An arginine on a helix of the ribonuclease VapC, from Enterobacterales, was the most distinctive residue of this binding site: it offered a binder both a surface to lie against and a backbone to hydrogen-bond with. Beside it lay a hydrophobic patch bordered by acidic residues.

Target sequence: MKKTWMLDTNICSFIMREQPEAVLTRLEQAVLRGHRIVISAITWSEISLAAQAAAPATQQLAEAFAARLDAILPWDRLAVDAATEIKVALRMAGHAIAAGAVLVTNNTREFERVPGLMLEDWVK

Starting minibinder, 67 residues: YSDEERKEARKRFLLPLLEPVIEQLSRPGVRVSDAEYRRLLAWADSLPEADAREARRRIRRARRASQ

Folding the sequences together gives this model.
Amino acid sequence: MKKTWMLDTNICSFIMREQPEAVLTRLEQAVLRGHRIVISAITWSEISLAAQAAAPATQQLAEAFAARLDAILPWDRLAVDAATEIKVALRMAGHAIAAGAVLVTNNTREFERVPGLMLEDWVK
Amino acid sequence: YSDEERKEARKRFLLPLLEPVIEQLSRPGVRVSDAEYRRLLAWADSLPEADAREARRRIRRARRASQ
Repeated sequence: MKKTWMLDTNICSFIMREQPEAVLTRLEQAVLRGHRIVISAITWSEISLAAQAAAPATQQLAEAFAARLDAILPWDRLAVDAATEIKVALRMAGHAIAAGAVLVTNNTREFERVPGLMLEDWVK
Repeated sequence: YSDEERKEARKRFLLPLLEPVIEQLSRPGVRVSDAEYRRLLAWADSLPEADAREARRRIRRARRASQ
């Protein structure tokens, strides 16, 4: 399966402004290697909203950019389920940080990368 | 990869982006700084030579028409 690069909103903006050169070089390399270049429907929504508030030339620019992507991936059931699973795990971590509390869990791997979170595993 | 292969890869995204910009430059009352004009010409130079020649010609014509 060939590699797929999903660009965020900022990277899309850099490409549409043709700078910085580092972004264009990485894009060039991905194209040369035959990799897929996509954005999320969420990213397209953000670009579209920003373009709507700007001059008509900016709207045309956004459309020209989007037309050259391999896909705008839909916000489908699979994407929603994945995002929901991530959010549930992080809600508890966020609440513990806000309360100045130690999160007690036996699944420390999921939470150990969260900055500012204090963890304890009481089973071990 | 050769320079032409690299420029052909960039063309996929950069050439279609040029058209709205040139069209905007051609409109009455639009003013473009010397720095932006030079940036656009440099941008055109990243395209394959035939495309770059056409893009530079259009950019220069649009700049003259807007001044």

That arginine, R68, met R12, F13 and P16 of the binder's first helix, which supplied most of the interface. All structures and outcomes described here were computed, with each effect judged from a predicted interface rather than measured. Each candidate was made from the baseline, the best design up to that point, and compared with it.

## Candidate 1

R6I/A9G came out far behind the starting design in the prediction. Binder R6 had formed a salt bridge with target E28, while A9 had nestled against target E28, V31 and L32. Isoleucine carries no charge, and glycine has no side chain and tends to loosen helices. The candidate could not be placed reliably on the target, so neither its new contacts nor each edit's share was known.

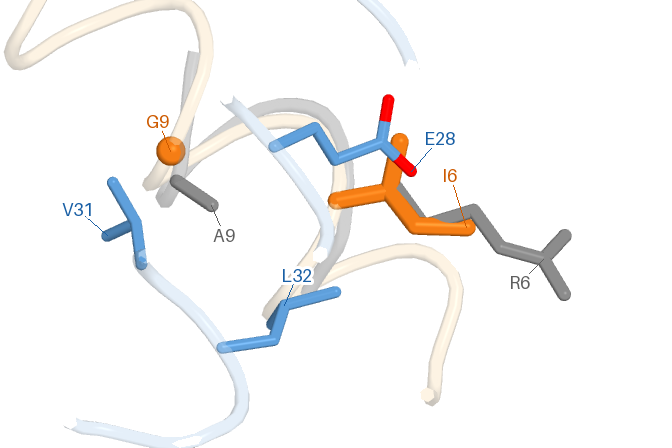
R6I/A9G overlaid on the baseline pose near target E28, V31 and L32, with old side chains gray, new ones orange and target residues blue. The close-ups each come from a single predicted structure, whose polar contacts are dashed; the text follows the consensus of the predictions, so the two can differ.

## Candidate 2

The predicted effect of R12P/E23R was strongly negative. Binder R12 had touched target V31, hydrogen-bonded with R68 and paired with D70, whereas binder E23 had only grazed target Q60. No dependable bound structure emerged. Proline, which lacks arginine's charge and disrupts helices, seemed the likelier cause, though the pair could not establish that.

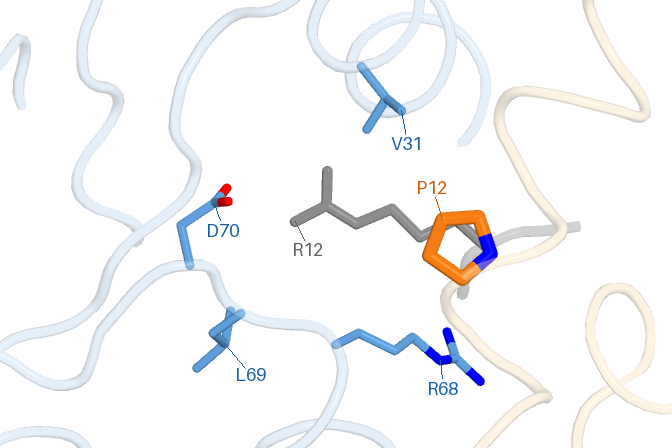
R12P beside target V31, R68, L69 and D70.

## Candidate 3

With R6K/F13V, the design fell far behind in the prediction. Binder F13 had rested among target L27, V31, I37, F65 and R68, and valine was probably too small to span that patch. Lysine kept the binder's positive charge opposite target E28, but with the binding mode now uncertain and the edits paired, neither could be singled out.

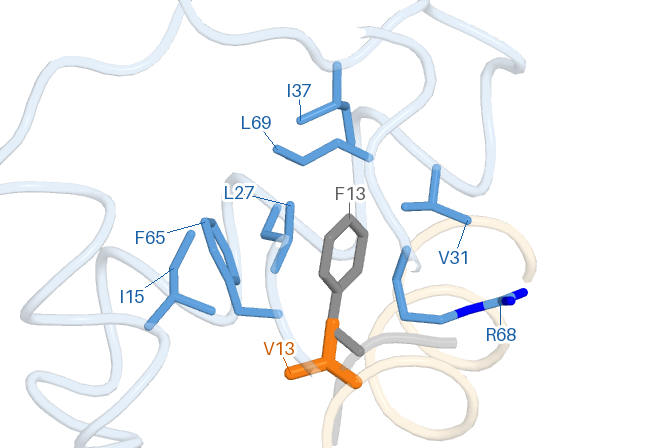
F13V overlaid on the baseline pose among target L27, V31, I37, F65 and R68.

## Candidate 4

A9F/P20Y had a large negative predicted effect. Binder A9 had fitted against target E28, V31 and L32, and binder P20 against target Q60. Both edits put aromatic rings where compact residues had been, so crowding was plausible, although there was no trustworthy complex in which to check it.

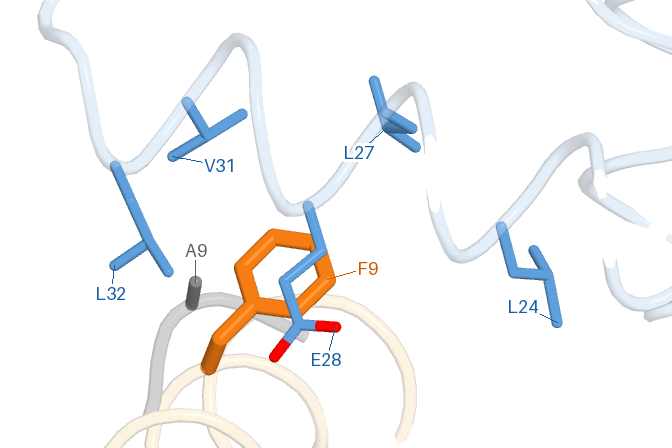
A9F facing target L24, L27, E28, V31 and L32.

## Candidate 5

The prediction put A9N/P16F far behind the baseline. Asparagine brought a polar amide to a position facing target V31 and L32, and phenylalanine replaced the small proline ring that had leaned on target R68. Either might have spoiled the fit, but where the edited binder sat remained unresolved.

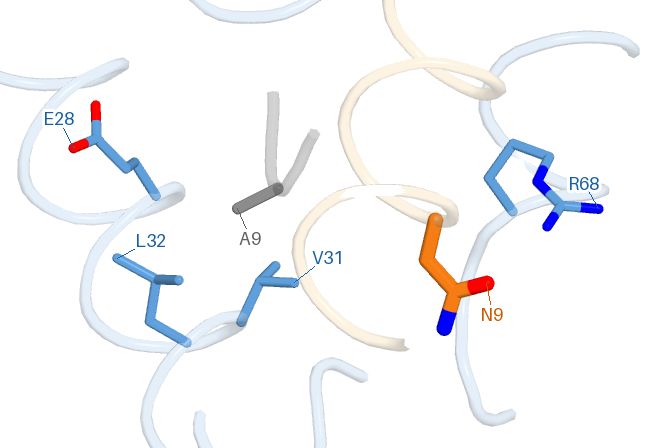
A9N overlaid on the baseline pose near target E28, V31, L32 and R68.

## Candidate 6

For R10E/E23D, the predicted effect was sharply negative. Binder R10 had formed salt bridges with target E21 and E28, hydrogen-bonded to T25 and lain against L24; binder E23 had hardly reached the target. The new contacts could not be read with confidence. A glutamate facing acidic residues would be expected to repel them, making the charge reversal the more natural suspect.

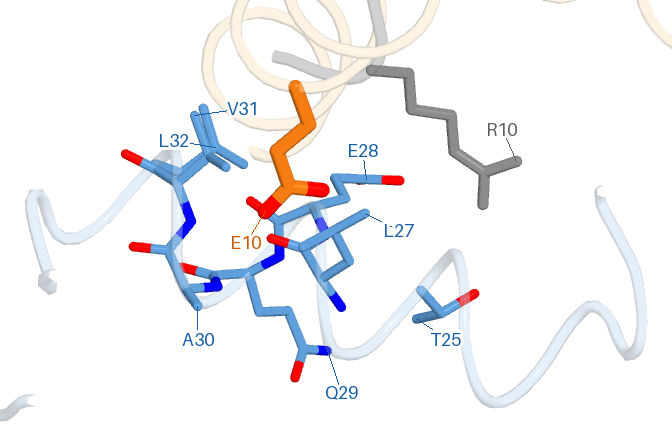
R10E overlaid on the baseline pose near target T25, L27 and E28.

## Candidate 7

P20V came out far ahead in the prediction and became the baseline. Proline had touched only target Q60, while valine reached L61 as well. Farther along the helix, binder F13 gained contact with target L69 and lost it with V31.

Because this edit stood alone, the gain belonged to it. Valine probably extended the hydrophobic contact around target L61, which binder L17 already touched. Replacing proline also restored a backbone amide hydrogen, which may have steadied the helix.

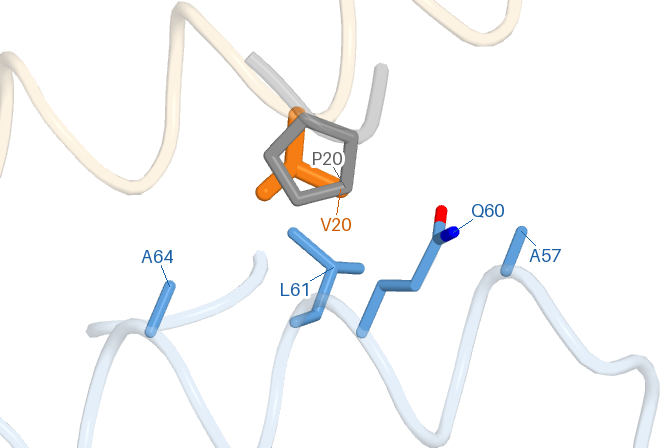
P20V beside target A57, Q60, L61 and A64.

## Candidate 8

L17V/Q24E finished behind the new baseline in the prediction. At binder position 17, valine kept target M16, L61 and F65 but no longer reached I15. At binder position 24, glutamate still touched target A57 but lost glutamine's hydrogen bond to its backbone. Each edit gave something up, so the cost could not be assigned to either.

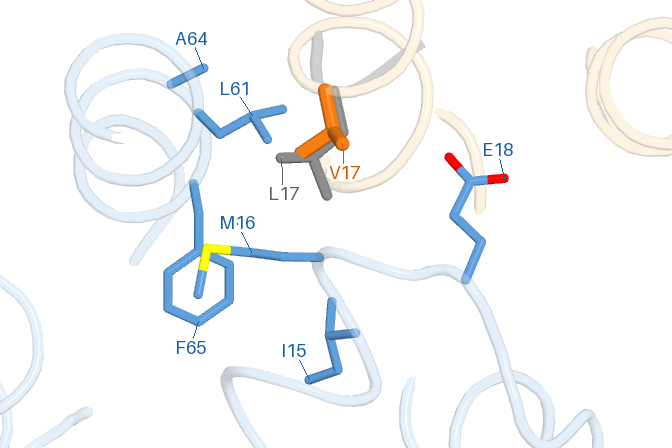
L17V among target I15, M16, L61 and F65.

## Candidate 9

On its own, R12P had a strongly negative predicted effect. In the baseline, binder R12 had lain against target V31 and R68, formed hydrogen bonds with R68 and made a salt bridge to D70. With proline, no convincing bound arrangement remained. This edit was therefore enough to do the damage, though it left open whether lost contacts or a distorted helix mattered more.

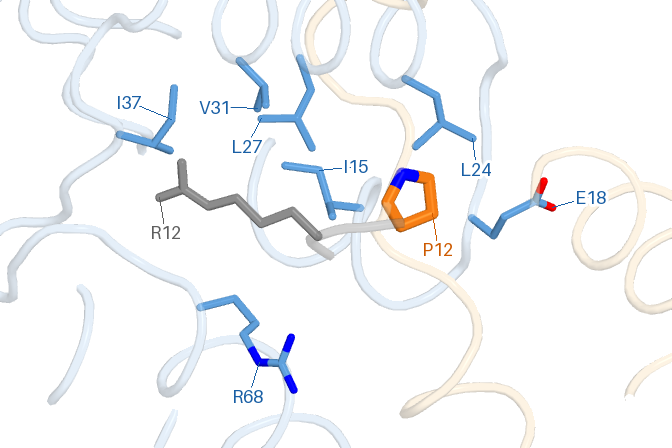
R12P overlaid on the baseline pose, with target L27, V31, I37 and R68.

## Candidate 10

P16T/V20F landed far behind in the prediction. Binder P16 had met target R68, and V20 had covered target Q60 and L61; their replacements could not be located reliably. Like tyrosine earlier, phenylalanine may have been too bulky for position 20, but both aromatics had arrived with a second edit.

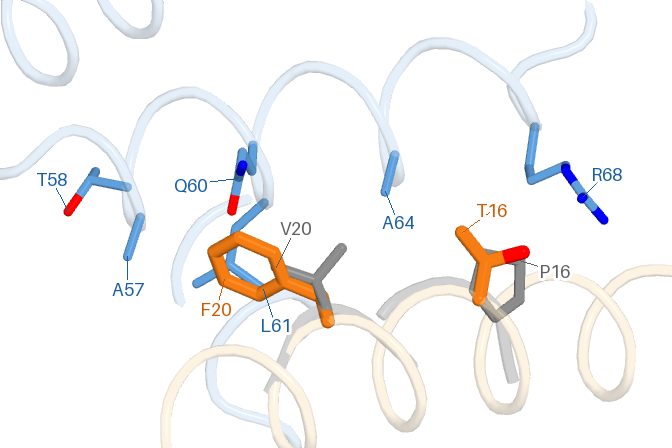
P16T/V20F overlaid on the baseline pose near target Q60, L61, A64 and R68.

## Candidate 11

The predicted effect of E5K/Q24E was negative. Binder position 5 only brushed target L32, whether it held glutamate or lysine. Binder E24 again stayed against target A57 without the backbone hydrogen bond. That loss may have contributed, but so might the altered charges along the helix, and Q24E had not been tested alone.

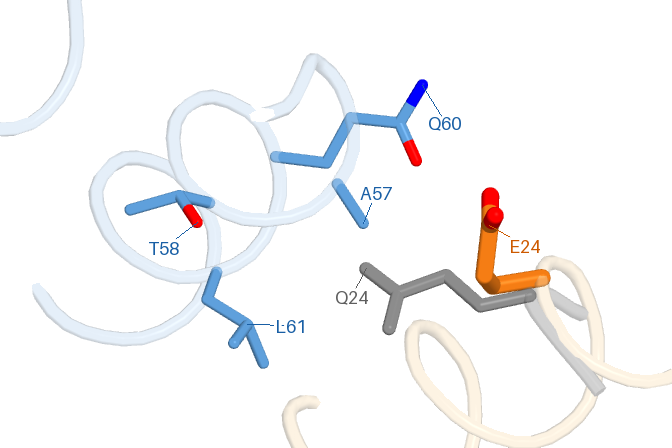
Q24E beside target A57, T58, Q60 and L61.

## Candidate 12

R12I/L14Y left the design far behind in the prediction. Isoleucine could not reproduce the salt bridge from binder R12 to target D70, and tyrosine enlarged a residue that had sat against target E18 and L24. The modelled complex was too uncertain to interpret. Since this edit pair introduced no proline, it hinted that arginine's side chain itself mattered, although L14Y could have shared the cost.

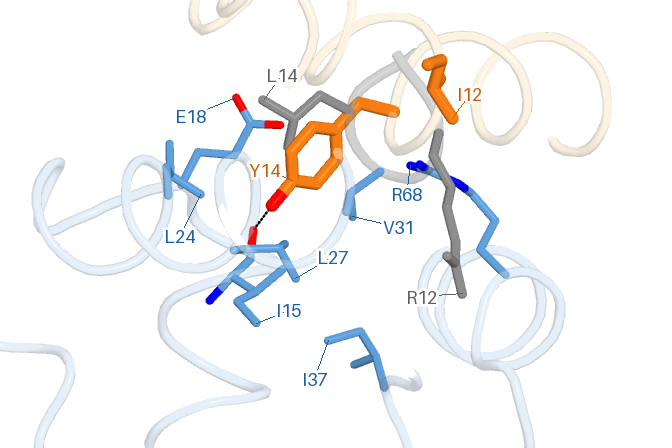
R12I/L14Y with target E18, L24, V31 and R68.

## Candidate 13

R6K/R63Y came out ahead in the prediction, and both edits joined V20 in the baseline. Binder K6 still lay against target E28 but lacked arginine's salt bridge. Position 63, on the binder's third helix, made no lasting contact with the target before or after. The contacts did not explain the gain, though they showed that this salt bridge was dispensable here.

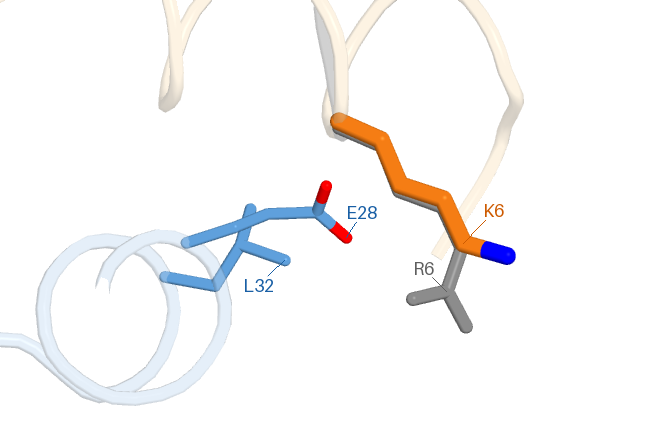
R6K beside target E28 and L32.

## Candidate 14

Y1M/A9V produced a large negative predicted effect. Both positions kept their partners: target L32 for M1, and target E28, V31 and L32 for V9. Elsewhere, binder R12 lost target V31 and binder F13 lost target F65 and L69, while binder L17 gained target A64. The larger, branched valine may have nudged the helix out of its seat, although a contribution from methionine could not be excluded.

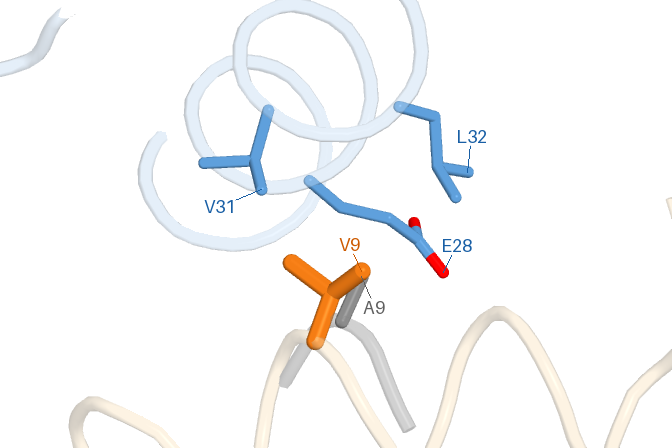
A9V against target E28, V31 and L32.

## Candidate 15

The single edit Y1H came out behind in the prediction. Histidine, in the binder's N-terminal loop, touched target L32 just as tyrosine had, so the contacts offered no clear reason. Tyrosine's larger ring may simply have covered that leucine better.

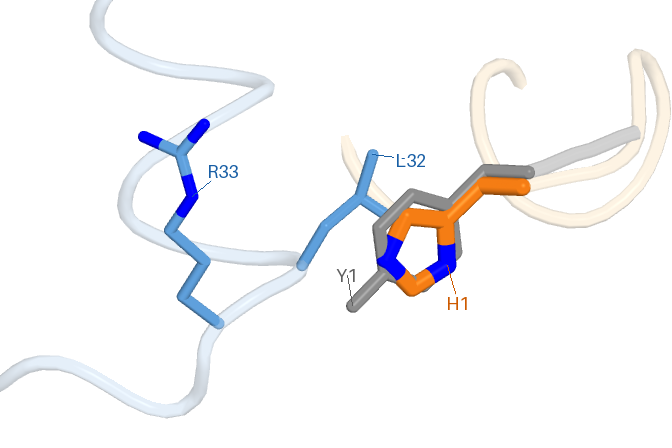
Y1H beside target L32 and R33.

## Candidate 16

For K6H/L14Y, the predicted effect was negative. Binder H6 touched target L32 instead of E28. Binder Y14 kept target E18 and L24 and added I15, including a hydrogen bond to its backbone. Meanwhile, binder A9 lost target E28, and binder R10 lost its hydrogen bond to target T25. The new contacts apparently did not make up for those losses, whichever edit caused them.

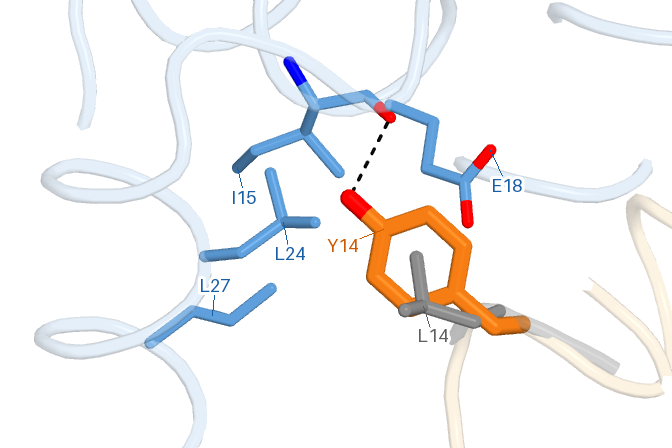
L14Y among target I15, E18, L24 and L27.

## Candidate 17

Q24E/L25A had a positive predicted effect, and both edits were kept. In this baseline, binder Q24 had touched target A57 and hydrogen-bonded to Q60; glutamate retained only the A57 contact. Binder position 25 had no persistent target contact as leucine or alanine, so the contacts left the gain unexplained. Q24E had twice appeared in candidates that fell behind, suggesting that its companion edit or the changed baseline made the difference.

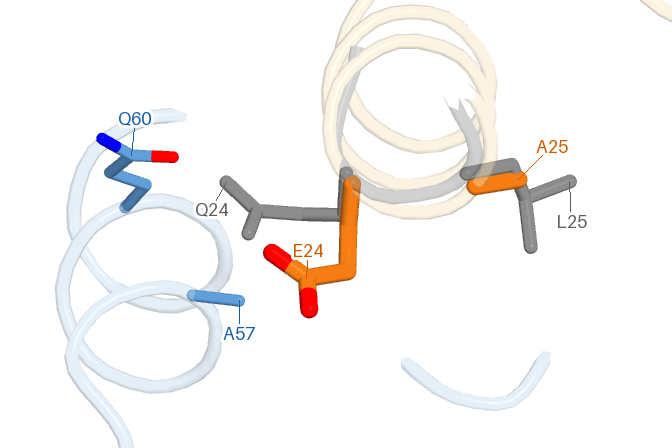
Q24E/L25A near target A57 and Q60.

## What the target wanted

The best design was candidate 17, which carried R6K/P20V/Q24E/L25A/R63Y. It came out far ahead of the start in the prediction, with a confidently modelled interface.

Final sequence: YSDEEKKEARKRFLLPLLEVVIEEASRPGVRVSDAEYRRLLAWADSLPEADAREARRRIRRAYRASQ

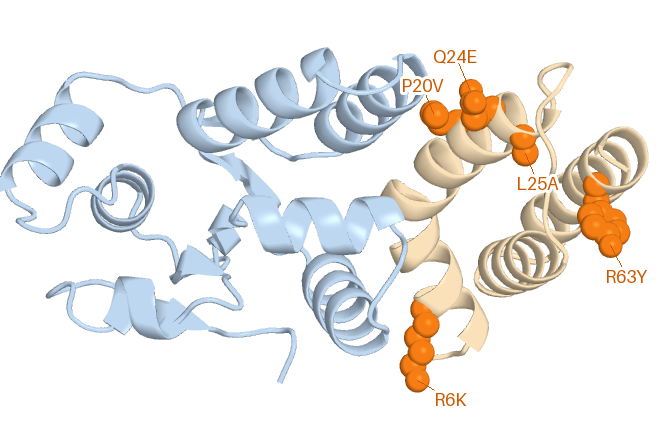
The whole final complex, with the target pale blue, the binder pale orange and the side chains that differ from the start as orange spheres.

The predictions favored a binder helix with a hydrophobic center. F13 lay against target L27, I37, F65, R68 and L69, binder L17 against target I15, M16, L61 and F65, and binder L14 against target E18 and L24. The clearest preference was for valine over proline at binder position 20, beside target Q60 and L61. Small residues appeared to suit binder positions 9 and 16, and tyrosine did better than histidine at position 1.

Around that center, the favored designs kept arginines opposite the target's acids: binder R10 at target E21 and E28, and binder R12 at target D70 and the R68 backbone. Binder R39 and W43, from the second helix, met target R17 and E18 respectively but were never varied.

The predictions argued most directly against proline at binder position 12. On the weaker evidence of paired edits, they also disfavored shrinking F13 or L17, reversing the charge of R10, replacing A9 or P16, and placing aromatic rings at positions 14 or 20.